# Fitting an antibody to a bacterial tautomerase domain

A surface of helices and loops, with charged side chains and exposed backbone beside a few hydrophobic groups, poses a chemical problem: a binder must make up for the water it displaces. Here that surface belonged to a bacterial 4-oxalocrotonate tautomerase domain-containing protein, and the binder was an antibody Fv.

Target sequence: MPFVTLYLPKGCNNKALEKSMREITAAGADTLENTLTRMVRVTVFESEPERVYEGGRHVKELYPVVLFRIGPGRSPEAKDSFMDQIAQILHENLKCPKENVRGYVLDNEEGHHFCIGGKPKDFTKEVKK

Starting Fv: VH: QVQLQESGPGLVKPSETLSLTCTVSGFSIKGKPFHWVRQAPGKGLEWLGVIQSSGSSEYNTPFTSRLTISVDTSKNQFSLKLSSVTAADTAVYYCARQEGDILDHWGQGTLVTVSS VL: EIVLTQSPDFQSVTPKEKVTITCRASQSVGNFLHWYQQKPDQSPKLLIKHASELVSGIPSRFSGSGSGTDFTLTINSLEAEDAATYYCQQGWDFPFTFGQGTKLEIK

The predicted pose of the binder on its target:
Amino acid sequence: MPFVTLYLPKGCNNKALEKSMREITAAGADTLENTLTRMVRVTVFESEPERVYEGGRHVKELYPVVLFRIGPGRSPEAKDSFMDQIAQILHENLKCPKENVRGYVLDNEEGHHFCIGGKPKDFTKEVKK
Amino acid sequence: QVQLQESGPGLVKPSETLSLTCTVSGFSIKGKPFHWVRQAPGKGLEWLGVIQSSGSSEYNTPFTSRLTISVDTSKNQFSLKLSSVTAADTAVYYCARQEGDILDHWGQGTLVTVSS
Amino acid sequence: EIVLTQSPDFQSVTPKEKVTITCRASQSVGNFLHWYQQKPDQSPKLLIKHASELVSGIPSRFSGSGSGTDFTLTINSLEAEDAATYYCQQGWDFPFTFGQGTKLEIK
Repeated sequence: MPFVTLYLPKGCNNKALEKSMREITAAGADTLENTLTRMVRVTVFESEPERVYEGGRHVKELYPVVLFRIGPGRSPEAKDSFMDQIAQILHENLKCPKENVRGYVLDNEEGHHFCIGGKPKDFTKEVKK
Repeated sequence: QVQLQESGPGLVKPSETLSLTCTVSGFSIKGKPFHWVRQAPGKGLEWLGVIQSSGSSEYNTPFTSRLTISVDTSKNQFSLKLSSVTAADTAVYYCARQEGDILDHWGQGTLVTVSS
Repeated sequence: EIVLTQSPDFQSVTPKEKVTITCRASQSVGNFLHWYQQKPDQSPKLLIKHASELVSGIPSRFSGSGSGTDFTLTINSLEAEDAATYYCQQGWDFPFTFGQGTKLEIK
């Protein structure tokens, strides 16, 4: 299950955020092996704008942070393509420089520790290497 | 403008391999999945399979032993090979681009007849 | 495999009348159900995505409704150019599957 978490300051246009979440969902299905839109979760967390610091000082520019958590079996190329599309989507819809988007891929290659309703889910059969 | 065009022989002999190519223009196939769908004369649509530019593919269950879908990103093309064809494989073959979970662009289709 | 059953298989309709086509899935597909129009000797054309979202450029007389297992395509005030075969498609799971089709003819 692809899980995408976006960290953004409050004040982004709500229509642009909704569009971004829909487009990110489609991009996950388009780029990741054996992935459909129903499998992609996108969540936005908003901070107070005054609580964004870099180099010890307040930053007024938009610097989205993307955390992408994924189970095993997707190729590095597909994950790189997905992260690139996320950055492009945020750039176009939120009107920030693409280089301001900071992304992390958090792989669970073991697949055993993902739980649904508290029960471990084995994703080793979802996608093969 | 995104355009898809199927090409290949229109006539294939029984027991031989049907081979088709889809050429995509106006859009890079990198980062989008592409599908093959067929339609026997007077019949409905039948999904054959999908491929991503990485070469990863998924096939409809009846075709897993006979079907190969491949991609050539340098030519912006993807292809279909269906082995051991019979008259039941006579159909119009479409290639299509996936957007999310829909097929938003289709080729014009090419008729392949399986006949002695 | 998710089976989609359309009703009716074919229908002859007078212009300006309302047409309803149904699609029933063998299991829930959420809202991942899409409608295509296919005119003779043409490739399929997407009309409705995600059960109810009208595709840009499609006339507003077309609409879709439903979720889960039961879906409806409606043509409000049929026009002669709407004579075609209509297919539903589910995008919930591979293999993608289509309904058997509904052919509309104009009286």

All structures and binding outcomes came from computer models of the interface, and none was measured. Binder residues are marked HC (heavy chain) or LC (light chain), and unmarked residues are the target's. Numbering runs sequentially along each chain.

## 1. HC Gln98 to Trp

With HC Gln98 changed to Trp, the Fv was predicted to bind more loosely than the starting design. The glutamine, in CDR-H3, had only grazed Ala29 and Asp30. The variant could not be placed reliably on the target, so crowding by the large ring is only a possible explanation. The glutamine stayed.

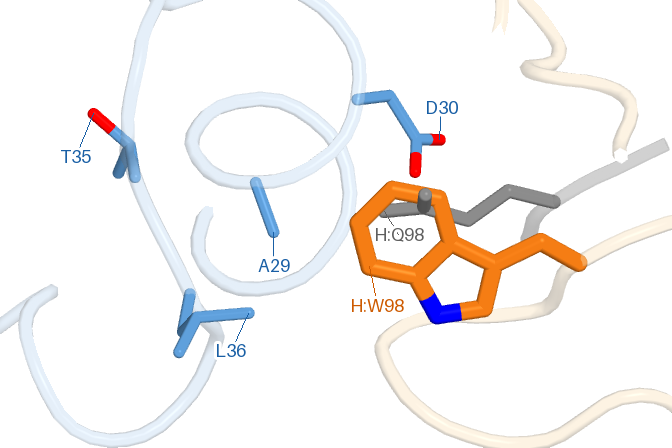
HC Gln98 (gray) to Trp (orange), with target Ala29, Asp30, Thr35 and Leu36 in blue. Here and below, any dashes link polar atoms that lie close in one sampled model; the description keeps to bonds found in a majority of the models.

## 2. HC Ile102 to Val

For HC Ile102 to Val, computed affinity showed no real departure from the starting design. Neither side chain made lasting contact with the target, so trimming one carbon from this CDR-H3 residue probably mattered little. The isoleucine was retained.

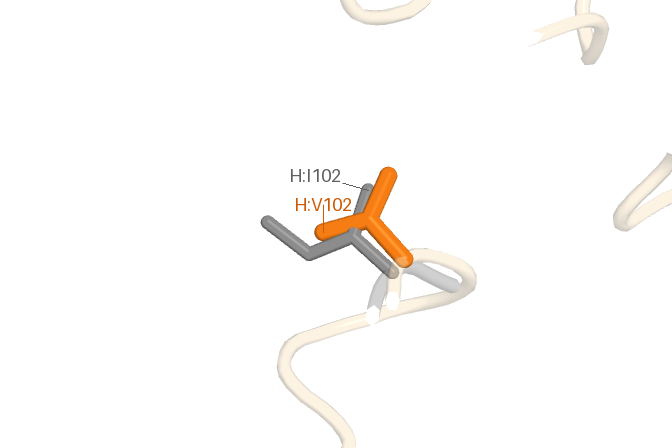
HC Ile102 to Val, with no target residue near enough to draw.

## 3. HC Gln52 to Thr

In silico, the HC Gln52 to Thr variant's affinity declined relative to the starting design. The glutamine, in CDR-H2, had hydrogen-bonded to the Leu32 backbone. Threonine may be too short to reach that far, although the variant gave no dependable structure in which to check. It was set aside.

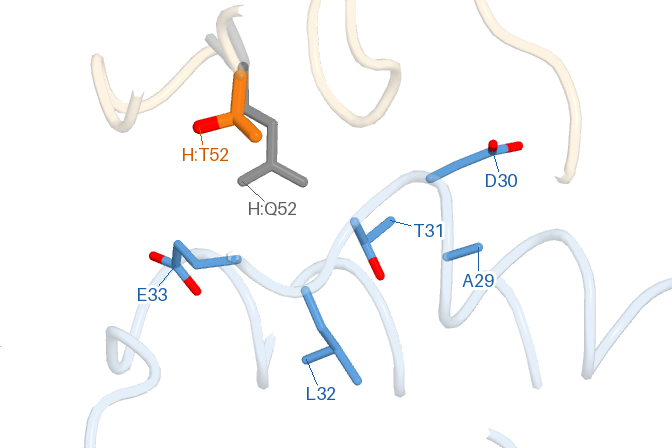
HC Gln52 to Thr, overlaid on the earlier design's pose, beside target Ala29 through Glu33.

## 4. HC Gln52 to Trp

With HC Gln52 changed to Trp, the Fv was predicted to bind far more tightly than the starting design. Tryptophan kept the hydrogen bond to the Leu32 backbone, added one to the Ala29 backbone, and lay against Leu32, Glu33 and Asn34. An indole combines an NH donor with a broad, flat face, which probably let it satisfy exposed backbone while covering the loop.

Nearby, HC Gln98 gained a hydrogen bond to the Ala29 backbone, HC Glu58 met Asn34, and HC Asp101 met Leu36, while LC Phe32 left Thr37. This became the best design so far.

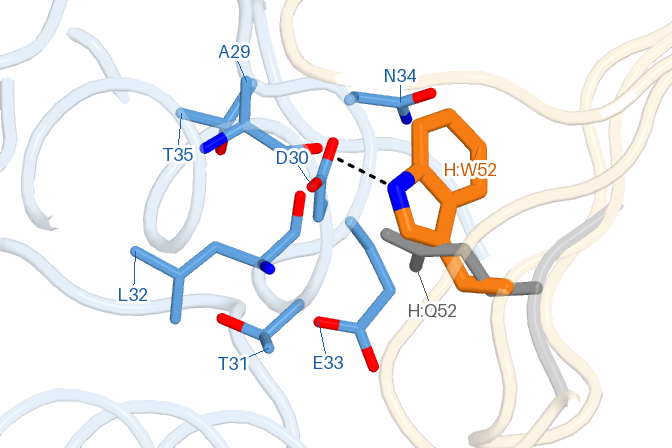
HC Gln52 to Trp, beside target Ala29 through Thr35.

## 5. HC Gly31 to Gln and HC Ser54 to Lys

For HC Gly31 to Gln with HC Ser54 to Lys, predicted affinity stayed level with the best design so far. HC position 31 exchanged a backbone hydrogen bond to Gln85 for glancing contacts with Asp30, Thr31 and Gln85. HC position 54 lost its hydrogen bond to Glu33 and rested against Glu77, without forming a salt bridge. Gains and losses here and elsewhere may have cancelled. Neither substitution was kept.

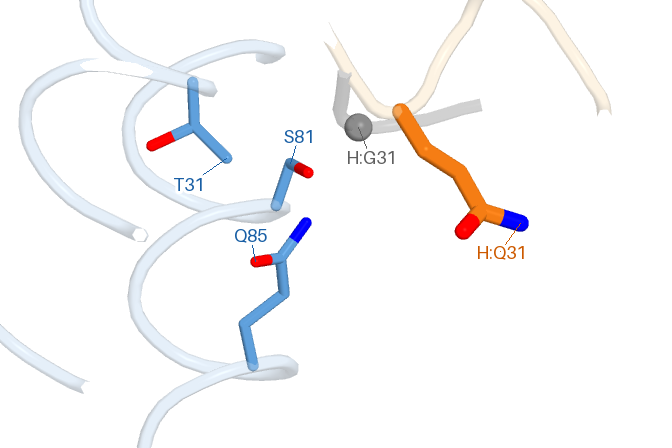
HC Gly31 to Gln, with target Thr31, Ser81 and Gln85.

## 6. HC Gly100 to Ser and LC Trp92 to Phe

In silico, the variant pairing HC Gly100 to Ser with LC Trp92 to Phe was on par with the best design so far. Serine preserved glycine's backbone hydrogen bond to Asp30 and added contact with Ala26. Phenylalanine, like tryptophan, lay against Arg38 and bonded to it through its own backbone, suggesting that a smaller ring could serve. Some contacts elsewhere disappeared, including the bond from HC Trp52 to Ala29. The pair was not carried forward.

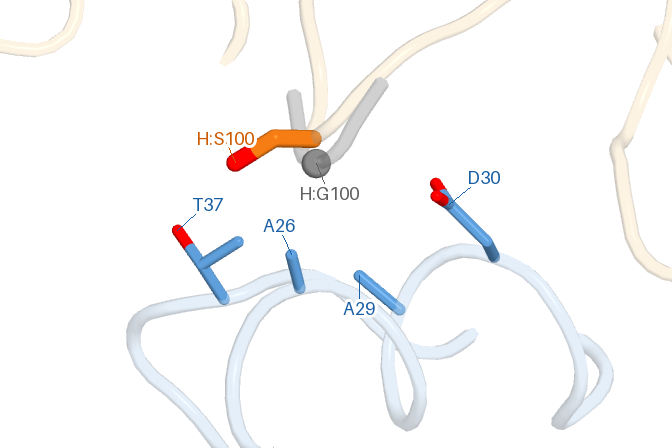
HC Gly100 to Ser, with target Ala26, Ala29, Asp30 and Thr37.

## 7. HC Ser56 to Gly and HC Glu58 to His

With HC Ser56 changed to Gly and HC Glu58 to His, the Fv was predicted to bind more tightly than the best design so far. Serine had rested against Glu33, which glycine merely brushed. Histidine kept glutamate's hydrogen bond to Asn34, but its packing moved from Asn34 to Lys128.

Removing a negative charge near Glu33 may have helped, as may glycine's backbone freedom in CDR-H2. Neither substitution was tested alone, so the credit cannot be divided. Both were carried forward.

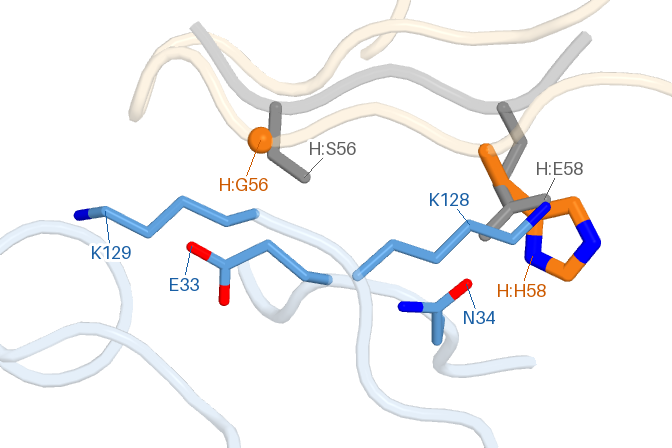
HC Glu58 to His and HC Ser56 to Gly, with target Glu33, Asn34, Lys128 and Lys129.

## 8. HC Trp52 to Asn and HC Ser54 to Met

For HC Trp52 to Asn with HC Ser54 to Met, computed affinity showed a decline from the best design so far. Asparagine still bonded to the Leu32 backbone and touched Asp30, but gave up the Ala29 bond and the ring's coverage of Thr31 through Asn34. Methionine traded serine's Glu33 hydrogen bond for packing against Thr31 and Ser81.

New backbone bonds formed to Asp30, while its salt bridge with HC Lys32 broke. The new contacts apparently could not replace the old, and the pair was dropped.

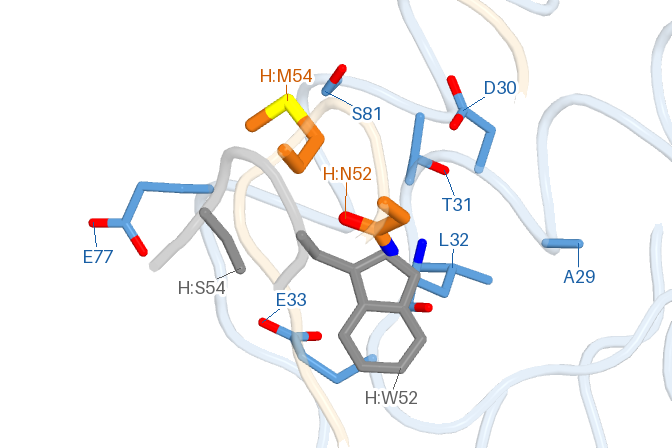
HC Trp52 to Asn and HC Ser54 to Met, with target Ala29 through Glu33, Glu77 and Ser81.

## 9. HC Trp52 to Asn

In silico, the HC Trp52 to Asn variant's affinity fell far below that of the best design so far. The ring's contacts gave way to a hydrogen bond with the Thr31 backbone. The Fv shifted, and HC Ser54 left Glu33 for that same backbone.

A small amide can form hydrogen bonds but covers little surface, which probably explains the loss. The milder decline in the previous variant suggests that HC Met54 partly compensated when the ring was absent. Tryptophan stayed.

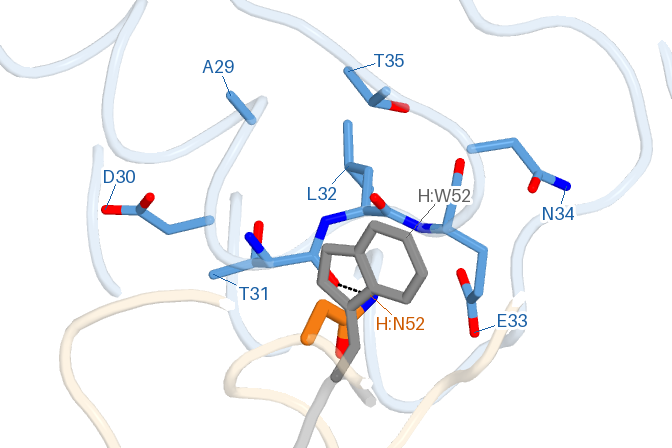
HC Trp52 to Asn, beside target Ala29 through Thr35.

## 10. HC Glu99 to His

With HC Glu99 changed to His, the Fv was predicted to bind more tightly than the best design so far. The glutamate had held its negative charge close to that of Asp30. Histidine, usually neutral, only skimmed Ala26 and Asp30, so the gain plausibly came from relieving repulsion. Neighbouring HC Gln98 also gained a hydrogen bond to Asp30, although LC Phe96 lost contact with Leu36. The substitution was kept.

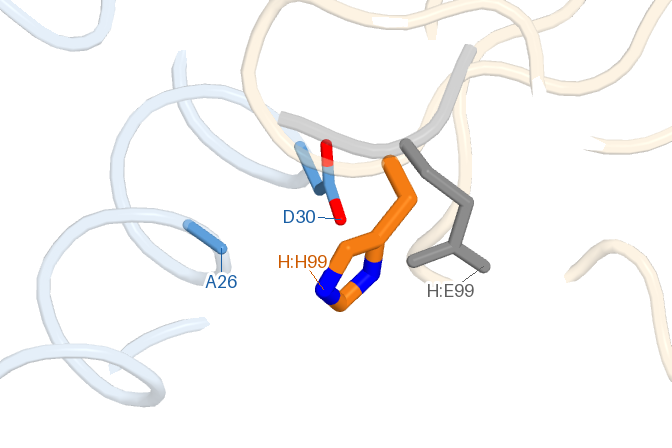
HC Glu99 to His, with target Ala26 and Asp30.

## 11. HC Gly100 to Ala

For HC Gly100 to Ala, modelled affinity showed no clear departure from the best design so far. As with serine earlier, the backbone bond to Asp30 survived and the side chain reached Ala26. There seemed to be room for a small group but little reward for adding it. Glycine remained.

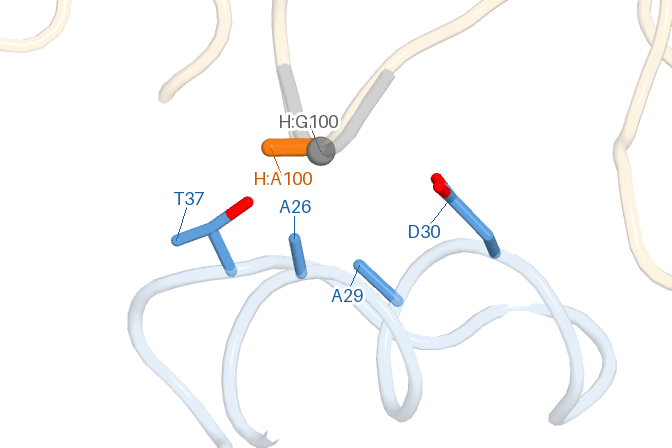
HC Gly100 to Ala, with target Ala26, Ala29, Asp30 and Thr37.

## 12. LC Gly91 to Ser

In silico, the LC Gly91 to Ser variant's affinity was on par with the best design so far. Either residue at this CDR-L3 position only grazed Leu36. HC Asp101 gained hydrogen bonds to Thr37 and LC Phe96 returned to Leu36, so the contacts do not explain the flat result. The substitution was not adopted.

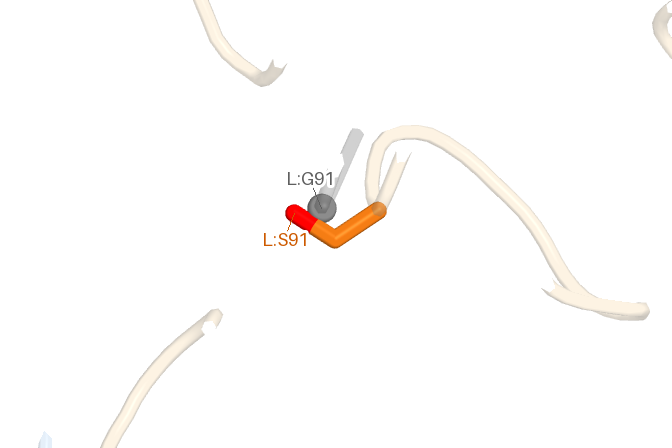
LC Gly91 to Ser, with no target residue near enough to draw.

## 13. HC Gly31 to Arg

With HC Gly31 changed to Arg, the Fv was predicted to bind much like the best design so far. Both residues bonded to Gln85 through the CDR-H1 backbone, and the long, charged side chain apparently found no partner. Glycine was retained.

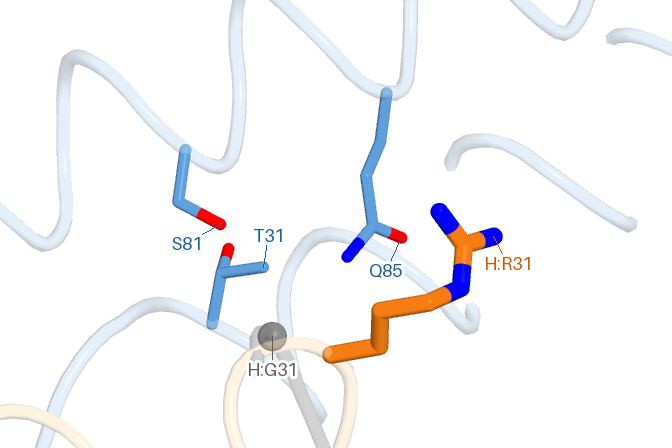
HC Gly31 to Arg, with target Thr31, Ser81 and Gln85.

## 14. HC Gln98 to Ile

For HC Gln98 to Ile, predicted affinity showed a decline from the best design so far. Glutamine had hydrogen-bonded to Asp30 and the Ala29 backbone, whereas isoleucine held no persistent contact. HC Gly100 also lost its bond to Asp30, and HC Asp101 left Thr37. Together with the earlier tryptophan result here, this suggests a need for a slender, polar side chain. Glutamine stayed.

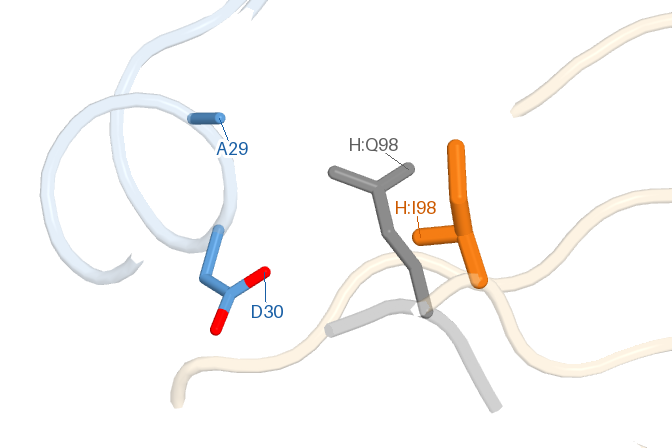
HC Gln98 to Ile, with target Ala29 and Asp30.

## The resulting design

The best design overall was variant 10, predicted to bind far more tightly than the start, with a confidently modelled interface. It carried HC Gln52 to Trp, HC Ser56 to Gly, HC Glu58 to His and HC Glu99 to His.

Final Fv: VH: QVQLQESGPGLVKPSETLSLTCTVSGFSIKGKPFHWVRQAPGKGLEWLGVIWSSGGSHYNTPFTSRLTISVDTSKNQFSLKLSSVTAADTAVYYCARQHGDILDHWGQGTLVTVSS VL: EIVLTQSPDFQSVTPKEKVTITCRASQSVGNFLHWYQQKPDQSPKLLIKHASELVSGIPSRFSGSGSGTDFTLTINSLEAEDAATYYCQQGWDFPFTFGQGTKLEIK

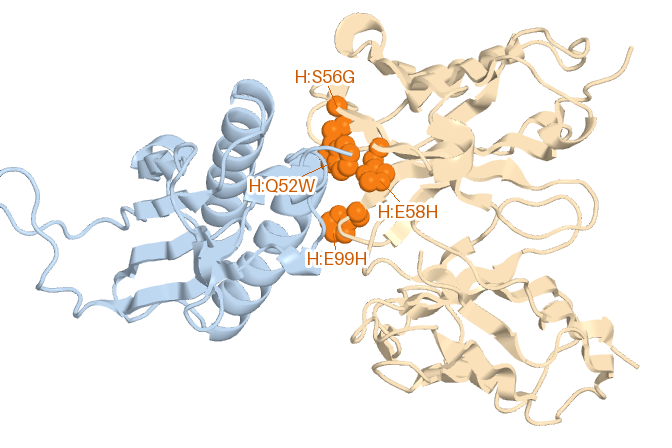
The final complex, with the target pale blue, the binder pale orange and side chains that differ from the start as orange spheres.

## What this target wants from a binder

Above all, the predictions favored tryptophan at HC position 52, where a broad ring with a hydrogen-bond donor covered Thr31 through Asn34 and engaged the target's backbone. Beside it, they favored HC Gly56 and HC His58 as a pair. Around Asp30, they favored the amide of HC Gln98 and histidine over an acid at HC position 99.

The modelled interface also rested on salt bridges from HC Lys32 to Asp30 and LC Asp93 to Arg38, with LC Phe32 and LC Trp92 against Arg38 and LC Phe94 against Asn34 and Leu36. Of these binder residues, only LC Trp92 was varied, and only to another aromatic.

The side chains tried in place of HC Gly31, HC Gly100 and LC Gly91 brought no predicted gain. The models argued against small polar residues at HC position 52, bulky or branched hydrophobic residues at HC position 98, and negative charge next to Asp30.